The target is a peptidyl-prolyl cis-trans isomerase from a flowering plant, an enzyme that speeds rotation of the peptide bond preceding proline.

Target sequence: MASAISAGPTPPSATASSVEWHQRPPNPKNPVVFFDVTIGSIPAGRIKMELFADIVPKTAENFRQLCTGEYRKTQQPQGYKGCQFHRVIKDFMIQGGDFLKGDGSGCISIYGTKFDDENFIAKHTGPGLLSMANSGANSNGSQFFLTCAKCEWLDNKHVVFGRVLGDGLLVLRKIENVATGPNNRPKLACVISECGEM

Starting minibinder, 87 residues: MEEEVRKMYRIFSSLDEDQRVAFLKDKALEIIRESENDEEGIRKVRERFGKLFNLYKVEGKEKYAKIVEELLEILVEIVREERRRRQ

Predicted complex (target, then binder):
């Protein structure tokens, strides 16, 4: 107890469990992607995001390709450009990525209709985390959410795979505070007008 | 206090059915962990969840009010189970 600092091994899972993932130091080997967002057709800014390819490479690659438009179906690029944040809940999260249906009912990924939960190493420790929306275990598609706060009750049920960088949190807060109607849909469309990889 | 109950109302109302119990349990344990002792924590949970219950009752949302009430009824058992898991 008196020698609290130790050179001895620290169990990886215990260390990972105590990490503040929303404040994780950037890993320069991880991809960085962006959304340019409009609210009611007015530019709201850019959200840059680090994808945790170092811990969830399959999940990160799905999101990356949907940002770049590299995924193609019937020779047409598929992805997040033009997609809306269709569900916004203040103090909780903003959700988007349903480029098939636009209302949360669509499910498609670069790997097929859906893919398995890769792991739950990263936790919902604070605002600005990227996490996969799903309809139960092993049902990841294209839908994702960005946390507006710590969401501990979602830990081990949704795969956390990235985080917002820099001033992107300010843009997130703009979307978070839009007025919403039925099913928490923004009254002014929050659109990913452009997206890609940095 | 009133803002914290309003936040709980917004989030709880938005969750899928399978997450509602987990959310309230998580919030109860958070309040208890931040309190000086379990008795004070339980008192605070009863106060906040009681207000949440009343808000749902006034708005006619009986399903949500019932879930809040059920968790209040077993709050002490939730605390005891968490203590055993930590020991």
């Amino acid at each position: 107890m008196a020698s609290a600092i130790s050179a001895g091994p620290t169990p990886p899972s215990a260390t990972a469990s105590s990490v503040e993932w929303h404040q994780r130091p950037p890993n320069p080997k991880n991809p960085v992607v962006f959304f340019d967002v409009t609210i009611g057709s007015i530019p709201a800014g850019r959200i840059k995001m680090e994808l945790f390819a170092d811990i969830v490479p399959k999940t990160a690659e799905n999101f990356r390709q949907l940002c770049t438009g590299e995924y193609r179906k019937t020779q047409q690029p598929q992805g997040y450009k033009g997609c809306q944040f269709h569900r916004v809940i203040k103090d909780f999260m903003i959700q988007g990525g349903d480029f098939l249906k636009g209302d949360g009912s669509g499910c498609i990924s670069i790997y097929g209709t859906k893919f398995d939960d890769e792991n739950f190493i990263a936790k919902h420790t604070g605002p600005g985390l990227l996490s996969m929306a799903n309809s139960g275990a092993n049902s990841n598609g294209s839908q994702f959410f960005l946390t507006c706060a710590k969401c501990e009750w979602l830990d081990n049920k949704h795969v956390v795979f990235g985080r917002v960088l820099g001033d992107g949190l300010l843009v997130l807060r703009k979307i978070e505070n839009v007025a919403t109607g039925p099913n928490n849909r923004p009254k002014l469309a929050c659109v990913i007008s452009e997206c890609g990889e940095m | 206090m009133e803002e914290e109950v309003r936040k709980m109302y917004r989030i709880f109302s938005s969750l899928d059915e399978d997450q509602r119990v987990a959310f309230l349990k998580d919030k109860a344990l958070e309040i208890i962990r931040e309190s000086e002792n379990d008795e004070e924590g339980i008192r605070k949970v009863r106060e906040r969840f009681g207000k949440l219950f009343n808000l749902y009752k006034v708005e006619g949302k009986e399903k949500y009010a019932k879930i809040v009430e059920e968790l209040l009824e077993i709050l002490v058992e939730i605390v005891r189970e968490e203590r055993r898991r930590r020991q």

The site on the target combined two aromatic residues, Phe92 and Trp153, with charged and polar neighbors including Arg87, Asp91, Glu152, Lys157 and His158. The binder met it with its first two helices and the loop between them. Every structure and outcome here came from computation, with nothing measured in the laboratory.

## Variant 1: position 73

Mutating the binder's glutamate 73 to lysine gave a predicted gain over the starting design, making this the current lead. Neither side chain, on helix 4, kept contact with the target. The only new interaction put binder Arg33 near the like-charged target Lys150, so the contacts did not explain the gain.

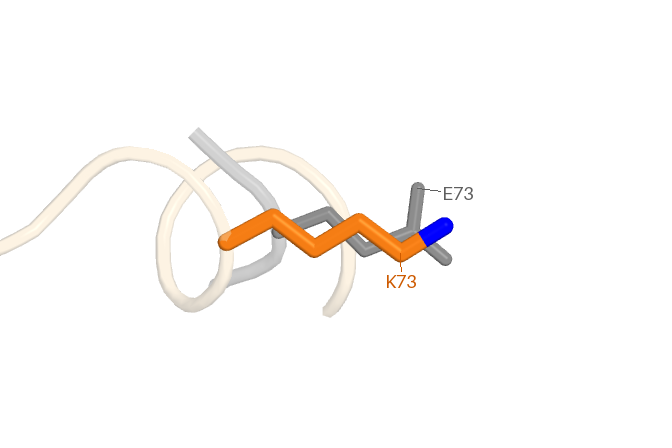
Glutamate 73 to lysine, with the old side chain gray and the new one orange; target residues, blue in close-ups, are too distant to appear here. Only one of the repeated predictions is pictured each time, with dashes for its possible hydrogen bonds; a bond that most other predictions lack is treated as absent in the text.

## Variant 2: position 7

Changing lysine 7 to arginine left predicted affinity about the same, and the lead stayed. Both positive side chains reached from helix 1 to lie against target Asp91. Arginine added a salt bridge to it, without evident benefit.

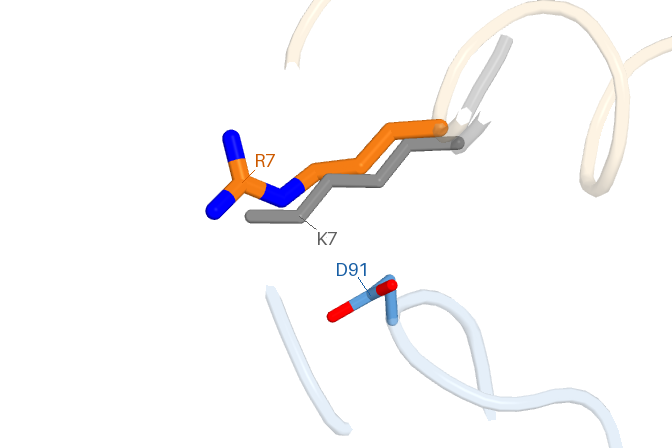
Lysine 7 to arginine, beside target Asp91.

## Variant 3: position 15

Leucine 15 to lysine brought a large predicted loss and was discarded. From the binder's connecting loop, leucine had nestled against target Phe92 and Trp153, whereas the variant could not be placed reliably on the target. A charged group was probably a poor partner for these greasy rings.

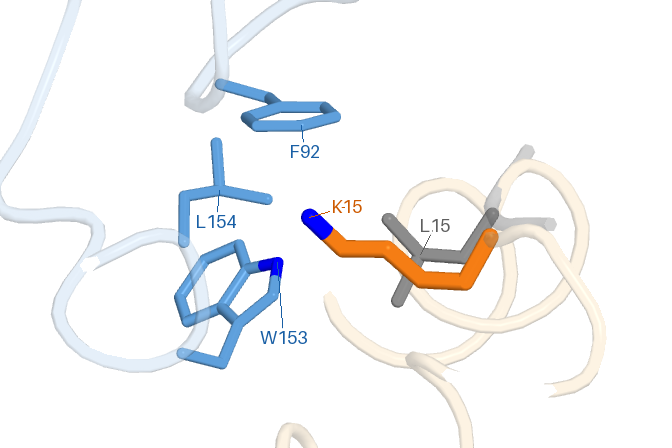
Leucine 15 to lysine, overlaid on the lead's pose, with target Phe92, Trp153 and Leu154.

## Variant 4: positions 11 and 19

Together, isoleucine 11 to asparagine and glutamine 19 to phenylalanine scored far below the current lead. Ile11 on helix 1 had touched target Asp91, Phe92 and Trp153, while Gln19 on helix 2 had hydrogen-bonded to target His158. No dependable complex emerged. Asparagine offers less nonpolar surface and phenylalanine cannot make that hydrogen bond, so either mutation could have been responsible.

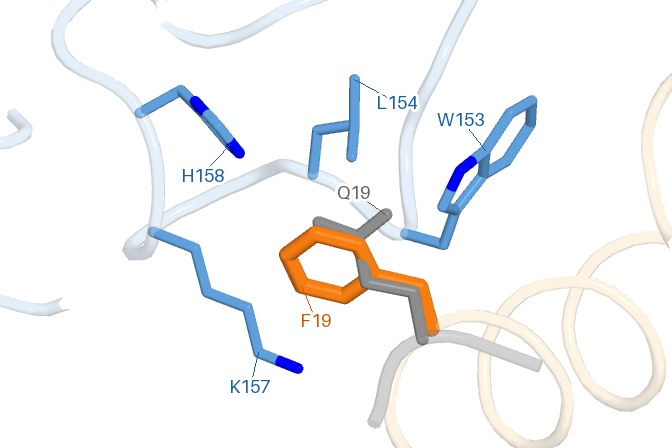
Glutamine 19 to phenylalanine, overlaid on the lead's pose, with target Trp153, Leu154, Lys157 and His158.

## Variant 5: positions 7 and 23

The pairing of lysine 7 to arginine with phenylalanine 23 to isoleucine was strongly disfavored by the calculation. Phe23 on helix 2 had rested against target Trp153, and the variant's placement was uncertain. Since Arg7 alone had made little difference, suspicion fell on the missing aromatic ring.

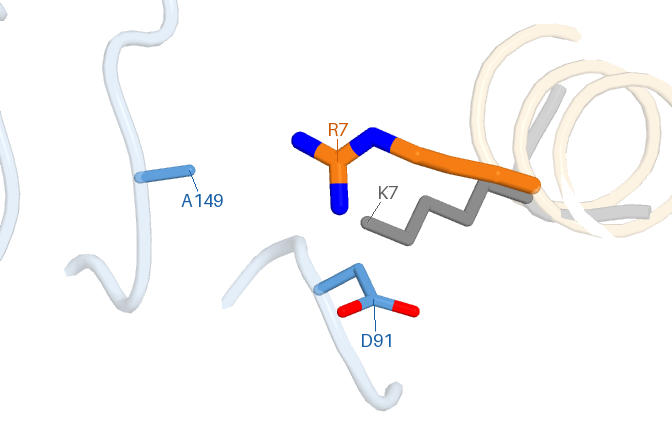
Lysine 7 to arginine, overlaid on the lead's pose, with target Asp91 and Ala149.

## Variant 6: position 26

With aspartate 26 to serine, predicted affinity was higher, and the mutation joined Lys73 in the lead. Aspartate on helix 2 had touched target Trp153 but held its negative charge close to target Glu152. Serine only grazed both residues, suggesting that relief from repulsion outweighed the reduced contact.

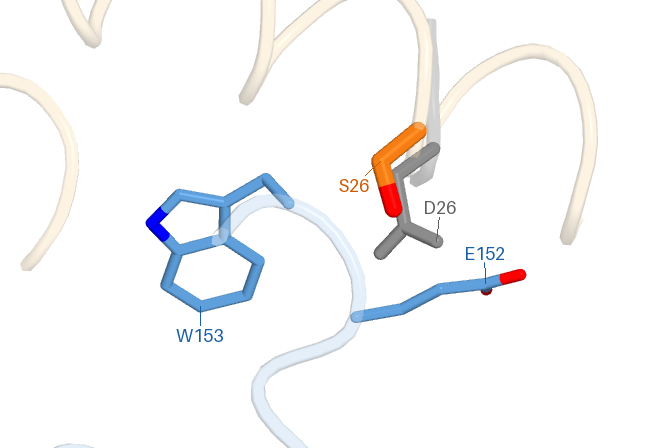
Aspartate 26 to serine, beside target Glu152 and Trp153.

## Variant 7: position 84

Arginine 84 to lysine scored about level with the current lead and was not kept. The swap preserved a positive charge on helix 4, where neither residue made lasting contact with the target.

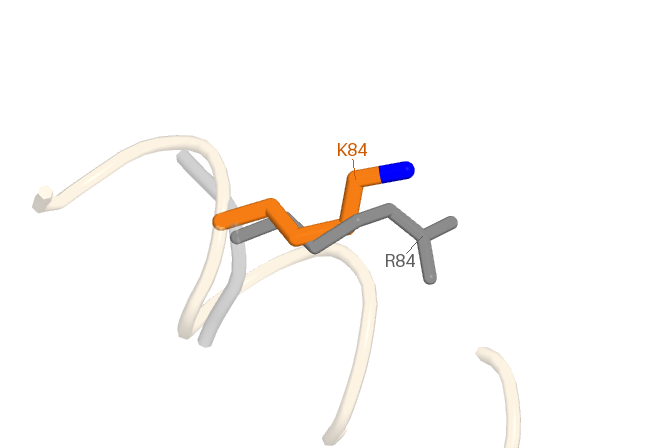
Arginine 84 to lysine, with no target residue near enough to draw.

## Variant 8: positions 14 and 22

Combining serine 14 to tryptophan with alanine 22 to lysine produced a large predicted loss. Ser14 on helix 1 had made a backbone hydrogen bond with target Arg87 and touched Ile89. Tryptophan lost that bond but spread across target Arg87, Ile89, Phe92, Met93, Phe145, Leu154 and His158, and hydrogen-bonded to Gln95. On helix 2, Ala22 had only brushed target Trp153 and Lys157, while lysine leaned on Trp153.

Elsewhere, binder Arg10 lost its contact with target Lys90 and its salt bridge to Asp91, although binder Lys7 and Asp18 gained bridges to target Asp91 and Lys157, respectively. The added bulk may have shifted the interface in ways that new contacts could not repay.

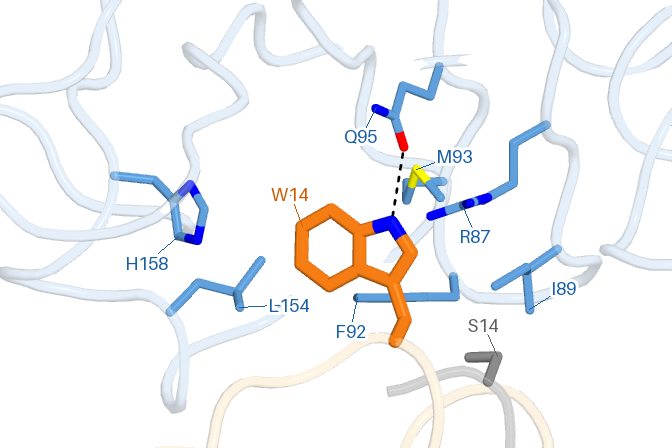
Serine 14 to tryptophan, among target Arg87, Ile89, Phe92, Met93, Gln95, Leu154 and His158.

## Variant 9: position 22

On its own, alanine 22 to lysine was expected to hurt binding, so the lead kept alanine. The longer side chain pressed against target Lys157, and repulsion between the two plausibly outweighed a new bridge from binder Asp18 to that same lysine. The loss was smaller than for the preceding pair, suggesting that Trp14 had carried its own cost.

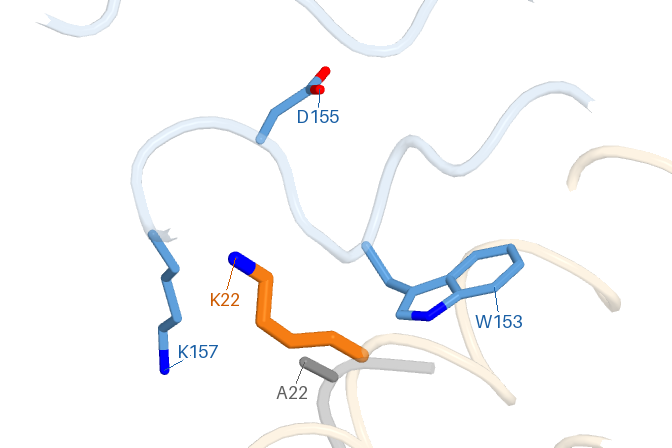
Alanine 22 to lysine, near target Trp153, Asp155 and Lys157.

## Variant 10: position 23

Phenylalanine 23 to isoleucine, now alone, left predicted affinity far lower. Without the ring that had met target Trp153, the binder again found no trustworthy placement. Isoleucine is also hydrophobic, so the flat shape or longer reach of phenylalanine probably mattered.

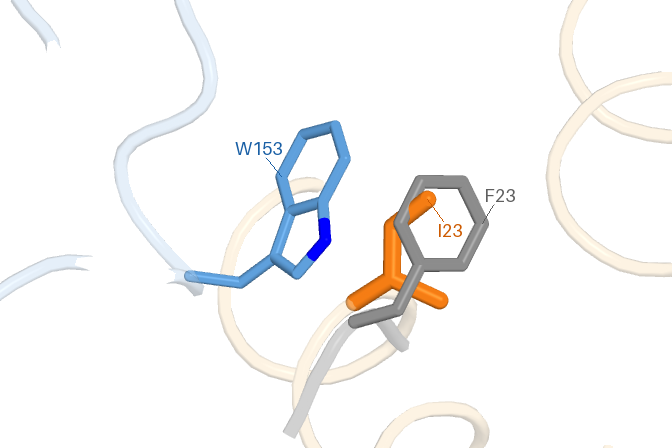
Phenylalanine 23 to isoleucine, beside target Trp153.

## Variant 11: position 7

The calculation strongly disfavored lysine 7 to histidine. Histidine still touched target Asp91, and binder Glu3 no longer sat near that like charge, so the contacts offered little explanation. One reading, consistent with the tolerance of arginine, is that Asp91 suits a long, positive partner better than a shorter, mostly neutral ring.

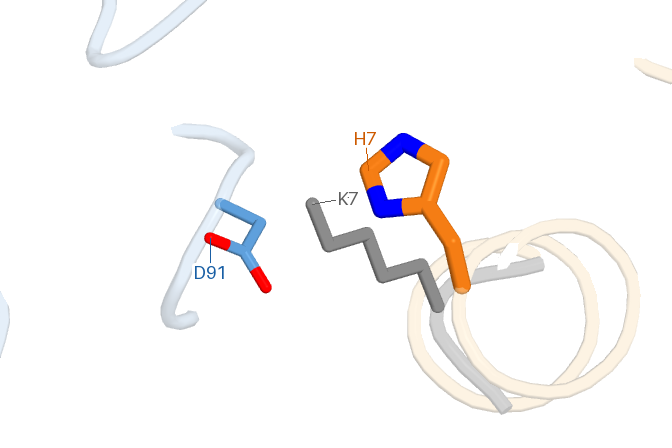
Lysine 7 to histidine, beside target Asp91.

## Variant 12: positions 19 and 26

Glutamine 19 to tyrosine plus serine 26 to valine scored above the current lead, and both were carried forward. Tyrosine kept a hydrogen bond to target His158 while settling against Leu154, Lys157 and His158 itself. Valine made fuller contact with target Glu152 and Trp153 than serine had, without restoring a negative charge. Binder Ile11 also regained contact with target Asp91. Both mutations plausibly improved the fit, but neither was tried alone.

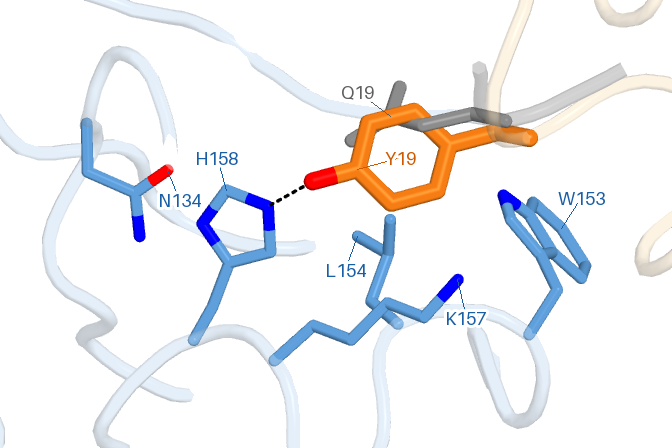
Glutamine 19 to tyrosine, with target Asn134, Trp153, Leu154, Lys157 and His158.

## Variant 13: positions 32 and 39

Isoleucine 32 to valine with glutamate 39 to alanine gave no appreciable predicted change, and neither was adopted. These positions, on helices 2 and 3 respectively, had no persistent target partner before or after.

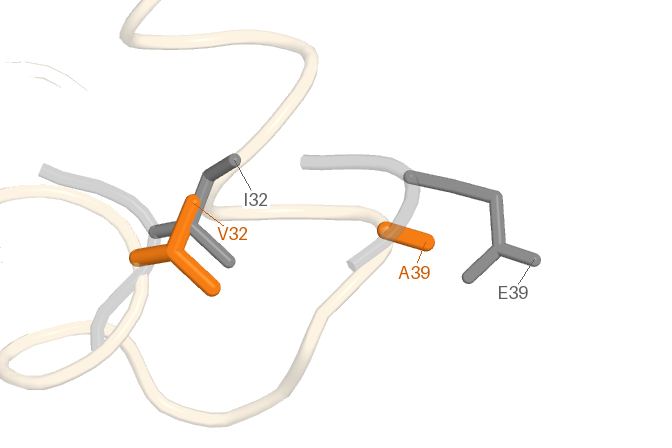
Isoleucine 32 to valine and glutamate 39 to alanine, with no target residue in drawing range.

## Variant 14: positions 11 and 23

Mutating isoleucine 11 to tyrosine and phenylalanine 23 to serine was expected to hurt binding severely. Both original residues had lain against target Trp153, with Ile11 also meeting Asp91 and Phe92, and the variant yielded no convincing arrangement. Losing Phe23 had already been damaging alone, so the effect of Tyr11 remained unknown.

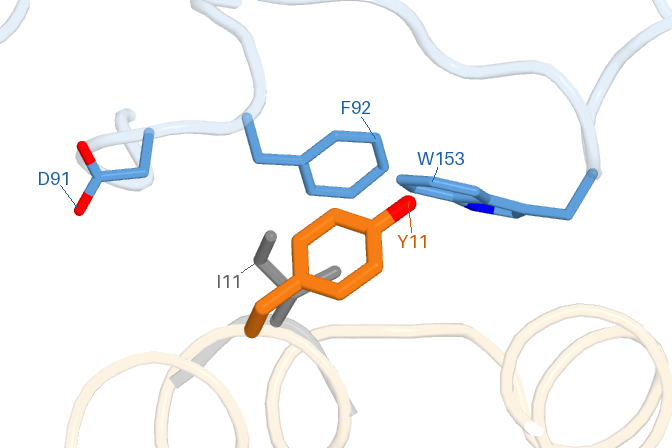
Isoleucine 11 to tyrosine, overlaid on the lead's pose, with target Asp91, Phe92 and Trp153.

## Variant 15: positions 7 and 55

After lysine 7 to arginine and leucine 55 to valine, predicted affinity was essentially unchanged, and the lead stood. Arginine touched target Asp91 as lysine had, this time without a salt bridge, while binder Glu3 came near that same acid. Position 55 on helix 3 had no steady part in the interface with either side chain.

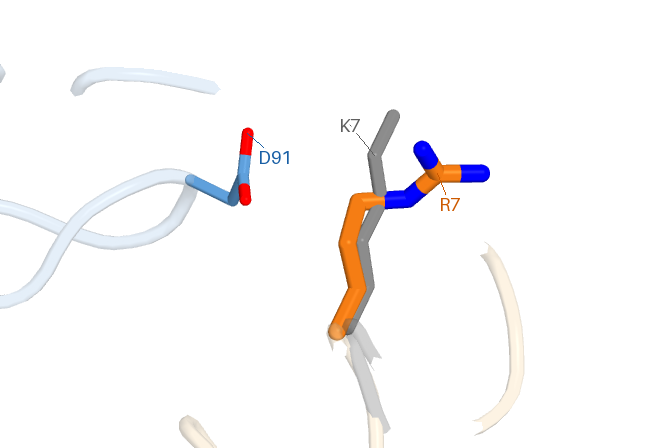
Lysine 7 to arginine, next to target Asp91.

## The resulting design

The best design was variant 12, which scored far above the start and had a confidently predicted interface. Its net mutations were glutamine 19 to tyrosine, aspartate 26 to valine and glutamate 73 to lysine.

Final sequence: MEEEVRKMYRIFSSLDEDYRVAFLKVKALEIIRESENDEEGIRKVRERFGKLFNLYKVEGKEKYAKIVEELLKILVEIVREERRRRQ

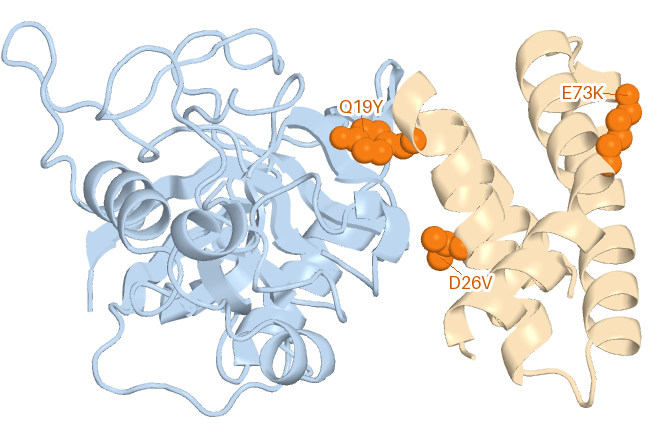
The final complex, with the target pale blue, the binder pale orange and side chains that differ from the start as orange spheres.

The predictions favored a binder that covered target Phe92 and Trp153 with nonpolar side chains: Ile11, Leu15 and the aromatic Phe23. The evidence was firmest for the latter two, since Ile11 was never mutated alone. Beside this patch, they favored lysine or arginine at binder position 7 facing target Asp91, with binder Arg10 bridging to the same acid and a small Ser14 near target Arg87. Binder Tyr19 and Val26 were favored as a pair, offering a hydrogen-bonding ring to target His158 and an uncharged surface to Glu152. Binder Lys73 helped for reasons the contacts left unclear.

The binder changes to avoid, by these predictions, were lysine at 15 or 22, histidine at 7, a negative charge at 26, loss of the ring at 23 and probably a bulky residue at 14, however much of the target it touched.